Shaping a small helical binder for RusA

The target is crossover junction endodeoxyribonuclease RusA, an enzyme that cuts four-way DNA junctions. The site is mostly helical, with a nonpolar patch of valine and tryptophan beside an arginine and several lysines.

Target sequence: MQQFSITIPSKLVISSNRQAHVWLRKKLKDHCAEIIPKLAKTIEPVGKATIHVGVTKRTNNRYDPVNLTDTAKPIVDQLVKAGVLDEDDHRHVFGPWLYHKGIDRQLVDAMRFTVVLTDYTPDTPF

Starting binder, 66 residues: SPAEEKLVELFQRAVAGEASEELKREFVKLMIEFGFSKEEALEELEYIPEENRQDWKNFIESAYAQ

Computed backbone of the complex, before any changes:
């Protein structure tokens, strides 16, 4: 299991509750491209993984973590570009699975995304 | 900003199915001005109606080759 966290300004967070526009997507991609390569240096390449993304917020306001999937997409894209993952398709990534991780009152106009990489186990028809 | 609003407006017309040459020229010009790479521009095609995507792809690739 490997993990890292990225703090994303709330103004760049994309939620399916609101119309994300092409410019917002570009700004978020630029933010991830600046930060993720540095964080990825601490991560051993795995080629493929199960990916969970824990969301930490400042407040306890109601929300649905799955609505933040489009914020997680450029994070996973940067893991491919950094060489941690070989690809970001269904054969290499199980996820990303968003969940509520917790609250941090020290966050200021930002949210923290904790990215957890575990063994690629897409199977589960039980 | 007014330029950001223009980019968003042009994209919404493309999502709605407009495929005029003028729209393509204006939109791609702004994407280049705003620093989109060719790959970033191509990624946005997933939001455009499927029947228009090849035309847009050809236009984007041609515009970025210059």
């Amino acid at each position: 299991m490997q993990q890292f966290s990225i703090t994303i300004p709330s103004k760049l967070v994309i939620s399916s509750n609101r119309q994300a526009h092409v410019w917002l997507r570009k700004k978020l991609k630029d933010h991830c491209a600046e930060i993720i390569p540095k964080l990825a240096k601490t991560i051993e390449p795995v080629g493929k993984a199960t990916i969970h993304v824990g969301v930490t917020k400042r407040t306890n306001n109601r929300y649905d973590p799955v609505n933040l999937t489009d914020t997680a997409k450029p994070i996973v894209d940067q893991l491919v570009k950094a060489g941690v993952l070989d690809e970001d398709d269904h054969r290499h990534v199980f996820g990303p699975w968003l969940y509520h991780k917790g609250i941090d009152r020290q966050l200021v106009d930002a949210m923290r995304f904790t990215v957890v990489l575990t063994d690629y186990t897409p199977d589960t028809p039980f | 900003s007014p330029a950001e609003e223009k980019l968003v407006e042009l994209f919404q017309r493309a999502v709605a199915g407009e495929a005029s040459e003028e729209l393509k020229r204006e939109f791609v010009k702004l994407m280049i001005e705003f620093g989109f790479s060719k790959e970033e521009a191509l990624e946005e095609l997933e939001y455009i109606p499927e029947e228009n995507r090849q035309d847009w792809k050809n236009f984007i690739e041609s515009a970025y080759a210059q």

Every structure and outcome here is a computed prediction, and none has been checked by experiment.

At the start, binder L7, F11, F34 and F36 gather around target V22 and W23, while binder glutamates 40, 43, 44 and 46 pair with the target's positive side chains. Each variant is made from the best design so far, called the parent, and compared with it.

Where does a variant with A19N, F36L and E40D stand relative to the parent? Far behind in predicted binding. In the parent, binder F36 lies against target V22, W23 and K26, binder E40 forms a salt bridge with that lysine, and binder A19 makes no lasting contact. The variant cannot be placed reliably on the target. Shrinking two neighbours of target K26 may loosen the fit, but the edits cannot be judged separately.

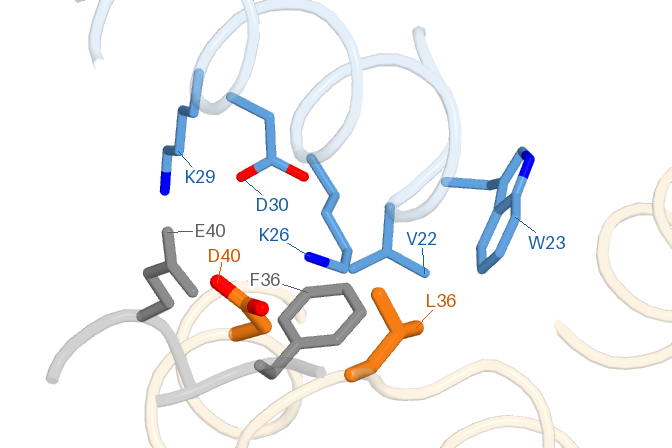
Binder edits F36L and E40D near target V22, W23 and K26, with old side chains gray, new ones orange and target residues blue. These views use one predicted model apiece and draw its polar contacts as dashes; the text follows the consensus of the predictions, so the two can differ.

Imagine a binder that differs from the parent only by F34Q: how does its affinity compare? It is predicted to be lower. The phenylalanine, in the binder's second helix, rests on target W23, and with glutamine no convincing bound arrangement emerges. A polar amide is probably a poorer cover for tryptophan's broad ring.

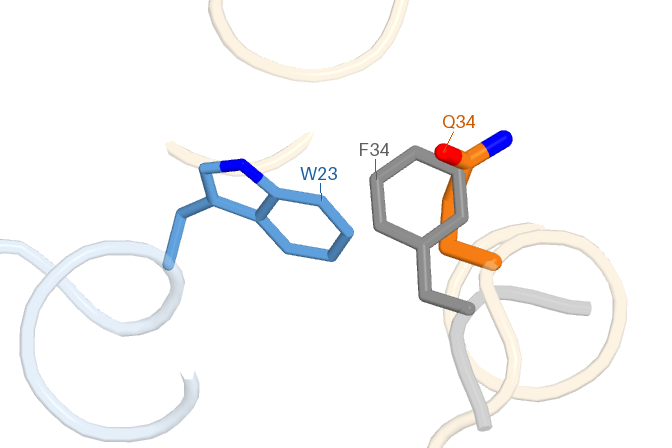
Binder edit F34Q beside target W23.

Should we expect V8H, F34W and Y47Q to leave binding intact or change it? They change it for the worse, the prediction says. The original residues touch target H21, W23 and R25, respectively, and where their replacements sit is uncertain. Added bulk at binder position 8 or 34 could be responsible, as could the loss of the ring at 47.

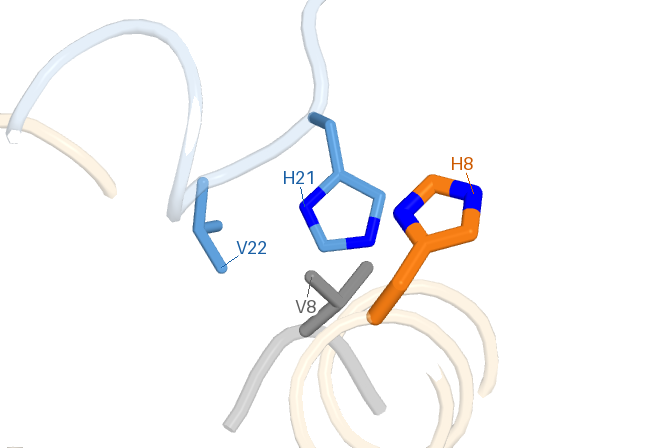
Binder edit V8H near target H21 and V22.

What is the effect of L7F, F36N and Y47L on binding? Strongly negative, as modelled. Binder L7 and F36 both press on target V22 and W23, and binder Y47 lies along target R25. The variant has no dependable pose. Enlarging one nonpolar residue while making its partner small and polar plausibly spoils the cluster, though the edit at 47 may contribute.

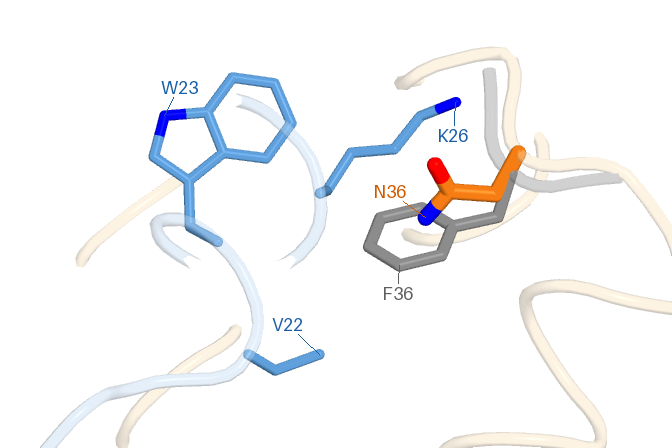
Binder edit F36N, overlaid on the parent's pose, with target V22, W23 and K26.

If the E44M variant were built, would it beat the parent? Probably not; it is predicted to fall far short. From the third helix, binder E44 touches target V22 and R25 and forms salt bridges with target R25 and K29. Methionine offers length without charge, and the lost pairing likely explains why no clear complex emerges.

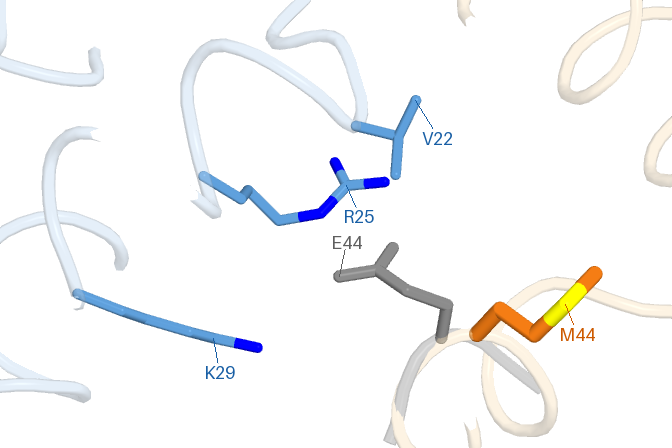
Binder edit E44M, overlaid on the parent's pose, with target V22, R25 and K29.

Where do E5R, F34M and Y47H together place the binder? Ahead in predicted binding, so this variant becomes the parent. Binder M34 keeps the contact with target W23, suggesting that a flexible nonpolar chain can serve where glutamine does not. Binder H47 still lies against target R25 and adds a hydrogen bond to it, which an uncharged histidine can accept. Binder position 5 has no regular partner before or after. The new bond is an attractive explanation, but the gain belongs to the three edits as a set.

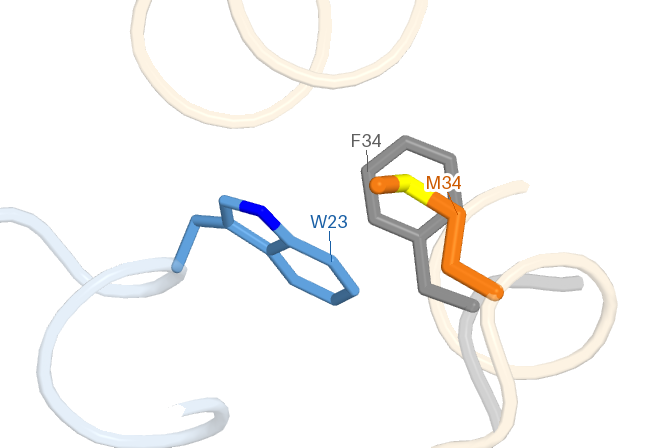
Binder edit F34M beside target W23.

Suppose the only differences from this parent are K6R and K38L: how does affinity compare? It is computed to be higher, and both edits are carried forward. These positions, in the binder's first and third helices, make no persistent contact with the target in either form, so the contacts do not explain the gain.

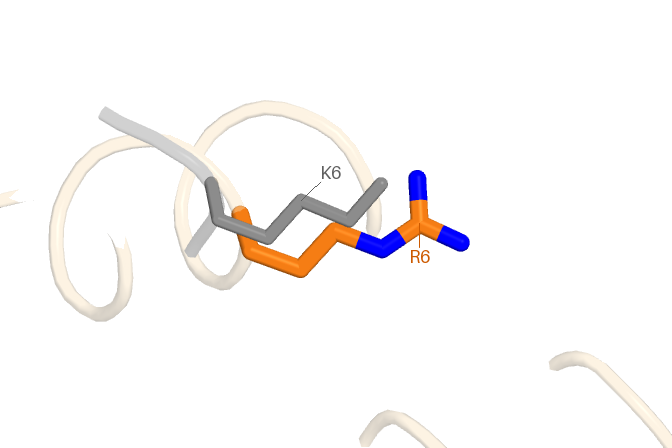
Binder edit K6R, with no target residue near enough to show.

Do F11Q and H47Q leave binding as it is, or change it? They make predicted binding much worse. Binder Q11 still touches target V22, and even adds a hydrogen bond to its backbone and a contact with target H21. Binder Q47 stays against target R25 but loses the hydrogen bond. The new contacts apparently cannot repay the loss of the ring at 11, the bond at 47, or both.

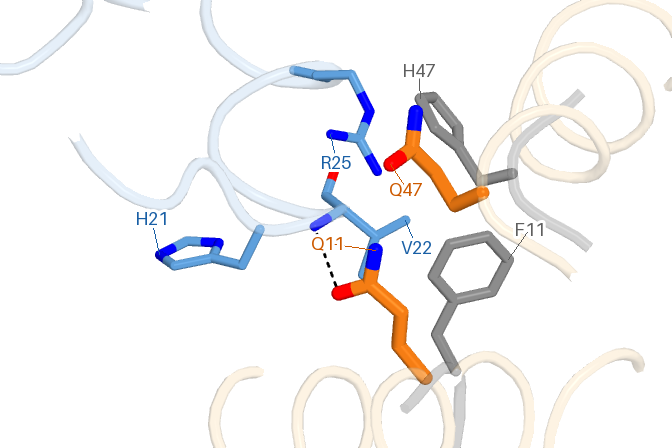
Binder edits F11Q and H47Q with target H21, V22 and R25.

What effect do F11K and H47Y have? A strongly negative one on predicted binding. Binder K11 reaches target V22 but brings a positive charge close to target R25. Restoring tyrosine at binder position 47 keeps the packing against that arginine and gives up the hydrogen bond. Repulsion is a reasonable suspect, although this variant and the previous one share the loss of both F11 and H47.

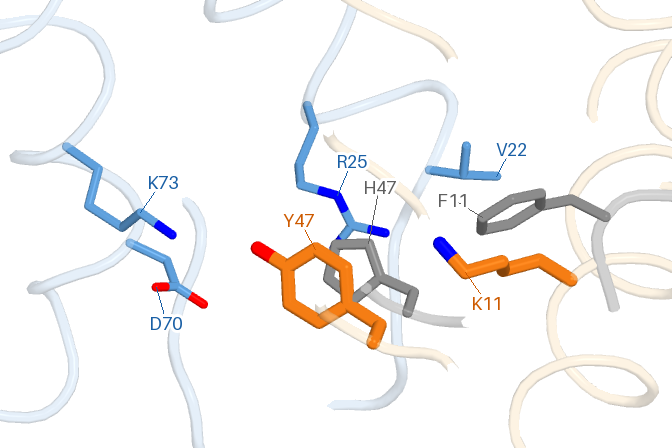
Binder edits F11K and H47Y with target V22, R25, D70 and K73.

Would a binder built with E4I, G35Y and E40Y outdo the parent? Probably not; it is expected to fall far short, and its position on the target is unresolved. In the parent, binder E4 makes a hydrogen bond to target W23, while target K26 is held by the backbone of binder G35 and the charge of binder E40. The edits remove two carboxylates and may also distort the loop, since glycine allows bends that other residues resist.

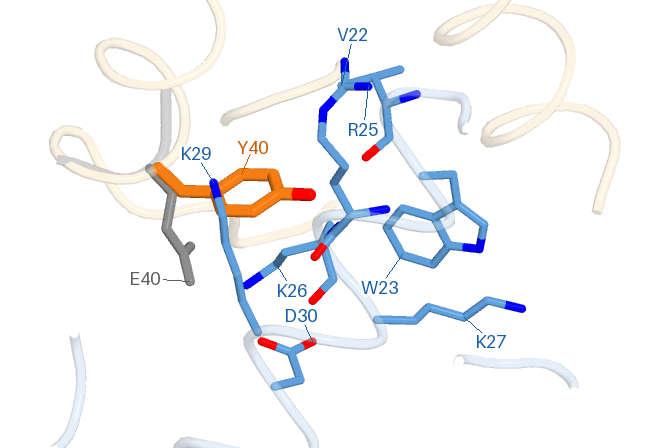
Binder edit E40Y, overlaid on the parent's pose, among target residues including K26, K29 and D30.

Where does S62A stand against the parent? About level in predicted binding, and the parent keeps its serine. Neither side chain at this spot in the binder's fourth helix engages the target consistently, which fits the lack of change.

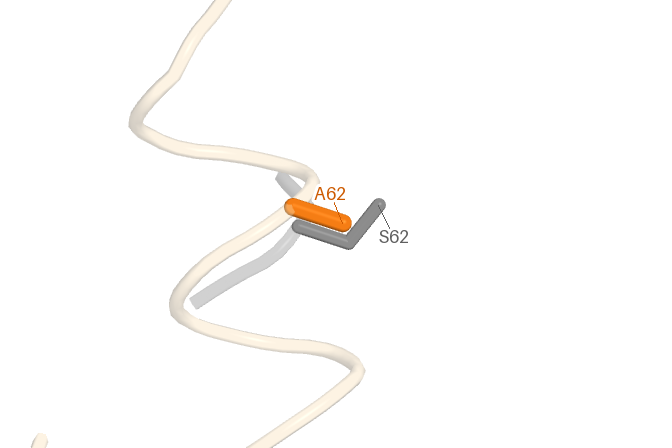
Binder edit S62A, with no target residue within drawing range.

Picture the parent with V8T alone: what becomes of its affinity? It is predicted to be much lower. Valine and threonine are similar in shape, and both touch target H21 from the binder's first helix, so no lost contact explains the drop. Perhaps a hydroxyl in place of a methyl is costly to shield from water here.

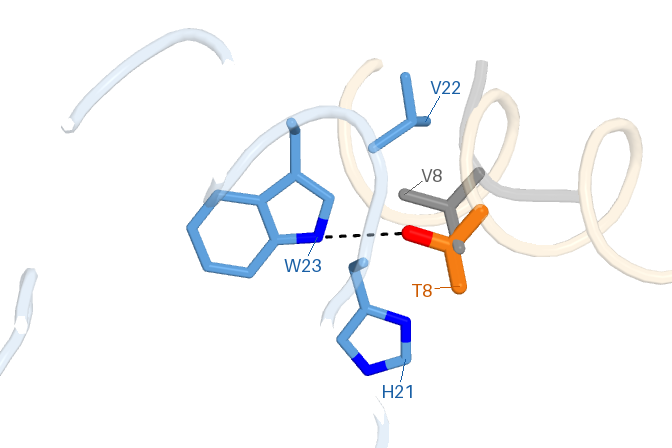
Binder edit V8T near target H21, V22 and W23.

Should binding stay the same with L7Y, E43D and E44P, or shift? The prediction shifts sharply for the worse, leaving no trustworthy pose. Binder L7 normally nestles against target V22 and W23, binder E43 pairs with target K29, and binder E44 with target R25 and K29. Tyrosine adds bulk, aspartate shortens the reach, and proline removes a charge and tends to disrupt helices. Any of these could matter.

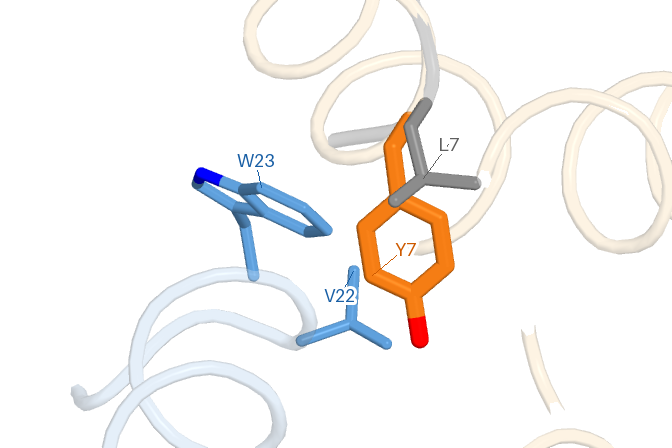
Binder edit L7Y, overlaid on the parent's pose, with target V22 and W23.

What, in brief, is the effect of F36W, E40I and H47M? Very negative for modelled binding, with no settled placement on the target. Tryptophan may crowd the space that binder F36 fills against target V22, W23 and K26. Isoleucine cannot form the salt bridge to target K26, and methionine is ill suited to replace the hydrogen bond to target R25. Their separate costs are unknown.

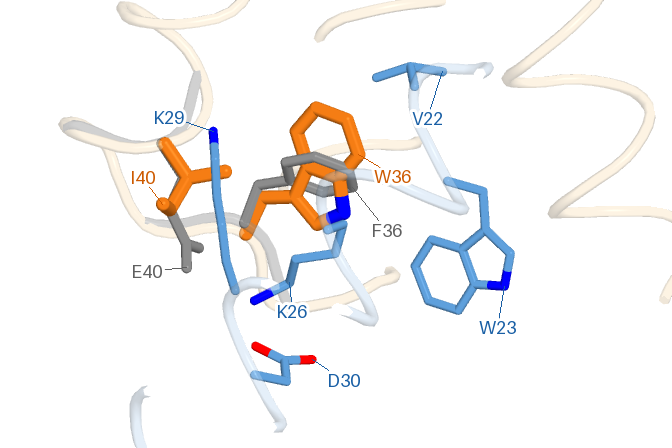
Binder edits F36W and E40I, overlaid on the parent's pose, near target V22, W23 and K26.

Assuming the F27L variant were made, would it beat the parent? Most likely yes, by prediction, and it becomes the new parent. Binder position 27, in the second helix, has no stable target contact as either residue. An adjustment within the binder is conceivable, but the interface offers no explanation.

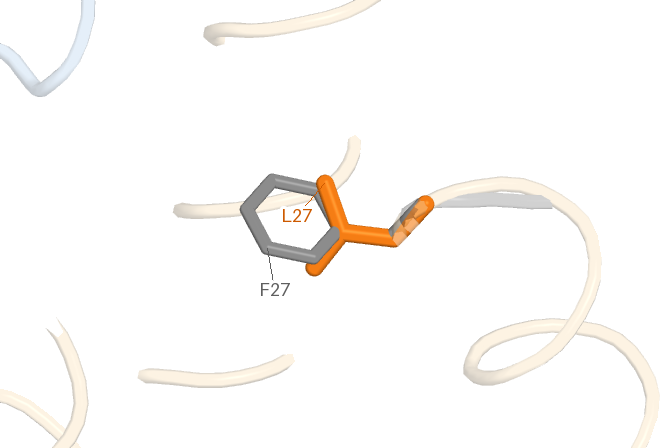
Binder edit F27L, with no target residue close enough to appear.

Where does E44Q stand relative to this parent? Far behind in computed binding. Binder Q44 still touches target V22 and makes a hydrogen bond to target R25, but the salt bridges to target R25 and K29 are gone. Binder E40 picks up a contact with that lysine, evidently too little to compensate. Taken with E44M, this suggests that the negative charge itself matters.

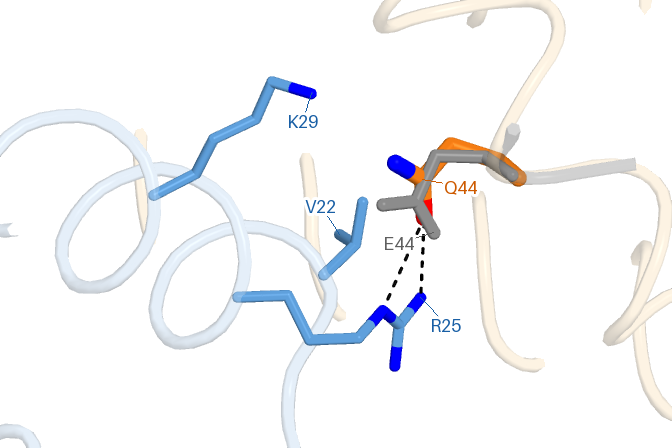
Binder edit E44Q with target V22, R25 and K29.

The best design overall carries E5R, K6R, F27L, F34M, K38L and Y47H. It is predicted to bind far better than the starting design, with a confidently modelled interface.

Final sequence: SPAERRLVELFQRAVAGEASEELKRELVKLMIEMGFSLEEALEELEHIPEENRQDWKNFIESAYAQ

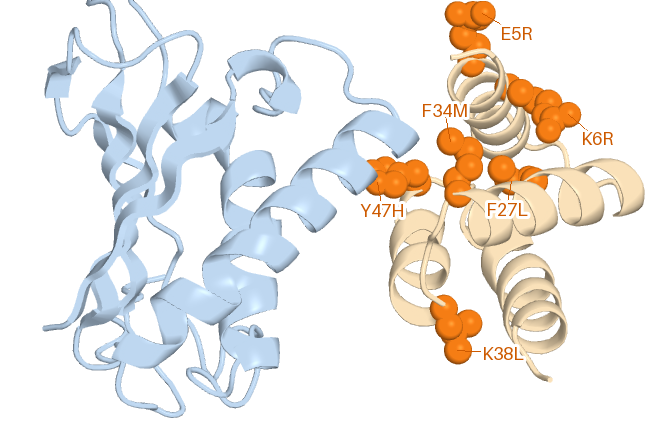
The final complex, with the target pale blue, the binder pale orange and side chains that differ from the start as orange spheres.

What, then, does this target want? The predictions favor nonpolar cover for target V22 and W23, supplied by binder L7, F11, M34 and F36, with valine at binder position 8 against target H21. Alongside, they favor negative charge, most clearly binder E44 pairing with target R25 and K29. Binder E39, E40, E43 and E46 add salt bridges to target K81, K26, K29 and K73, respectively. Hydrogen bonds join binder E4, the G35 backbone and H47 to target W23, K26 and R25, though none of these binder positions is varied alone.

The predictions argue against threonine at binder position 8, glutamine at 34 and loss of the charge at 44. Less directly, from combined edits, they discourage polar or positive residues at 11 and remodelling of positions 35, 36 and 40. They favor keeping the nonpolar cluster and its acidic neighbours in place while exploring positions outside the interface, where edits can also improve modelled binding.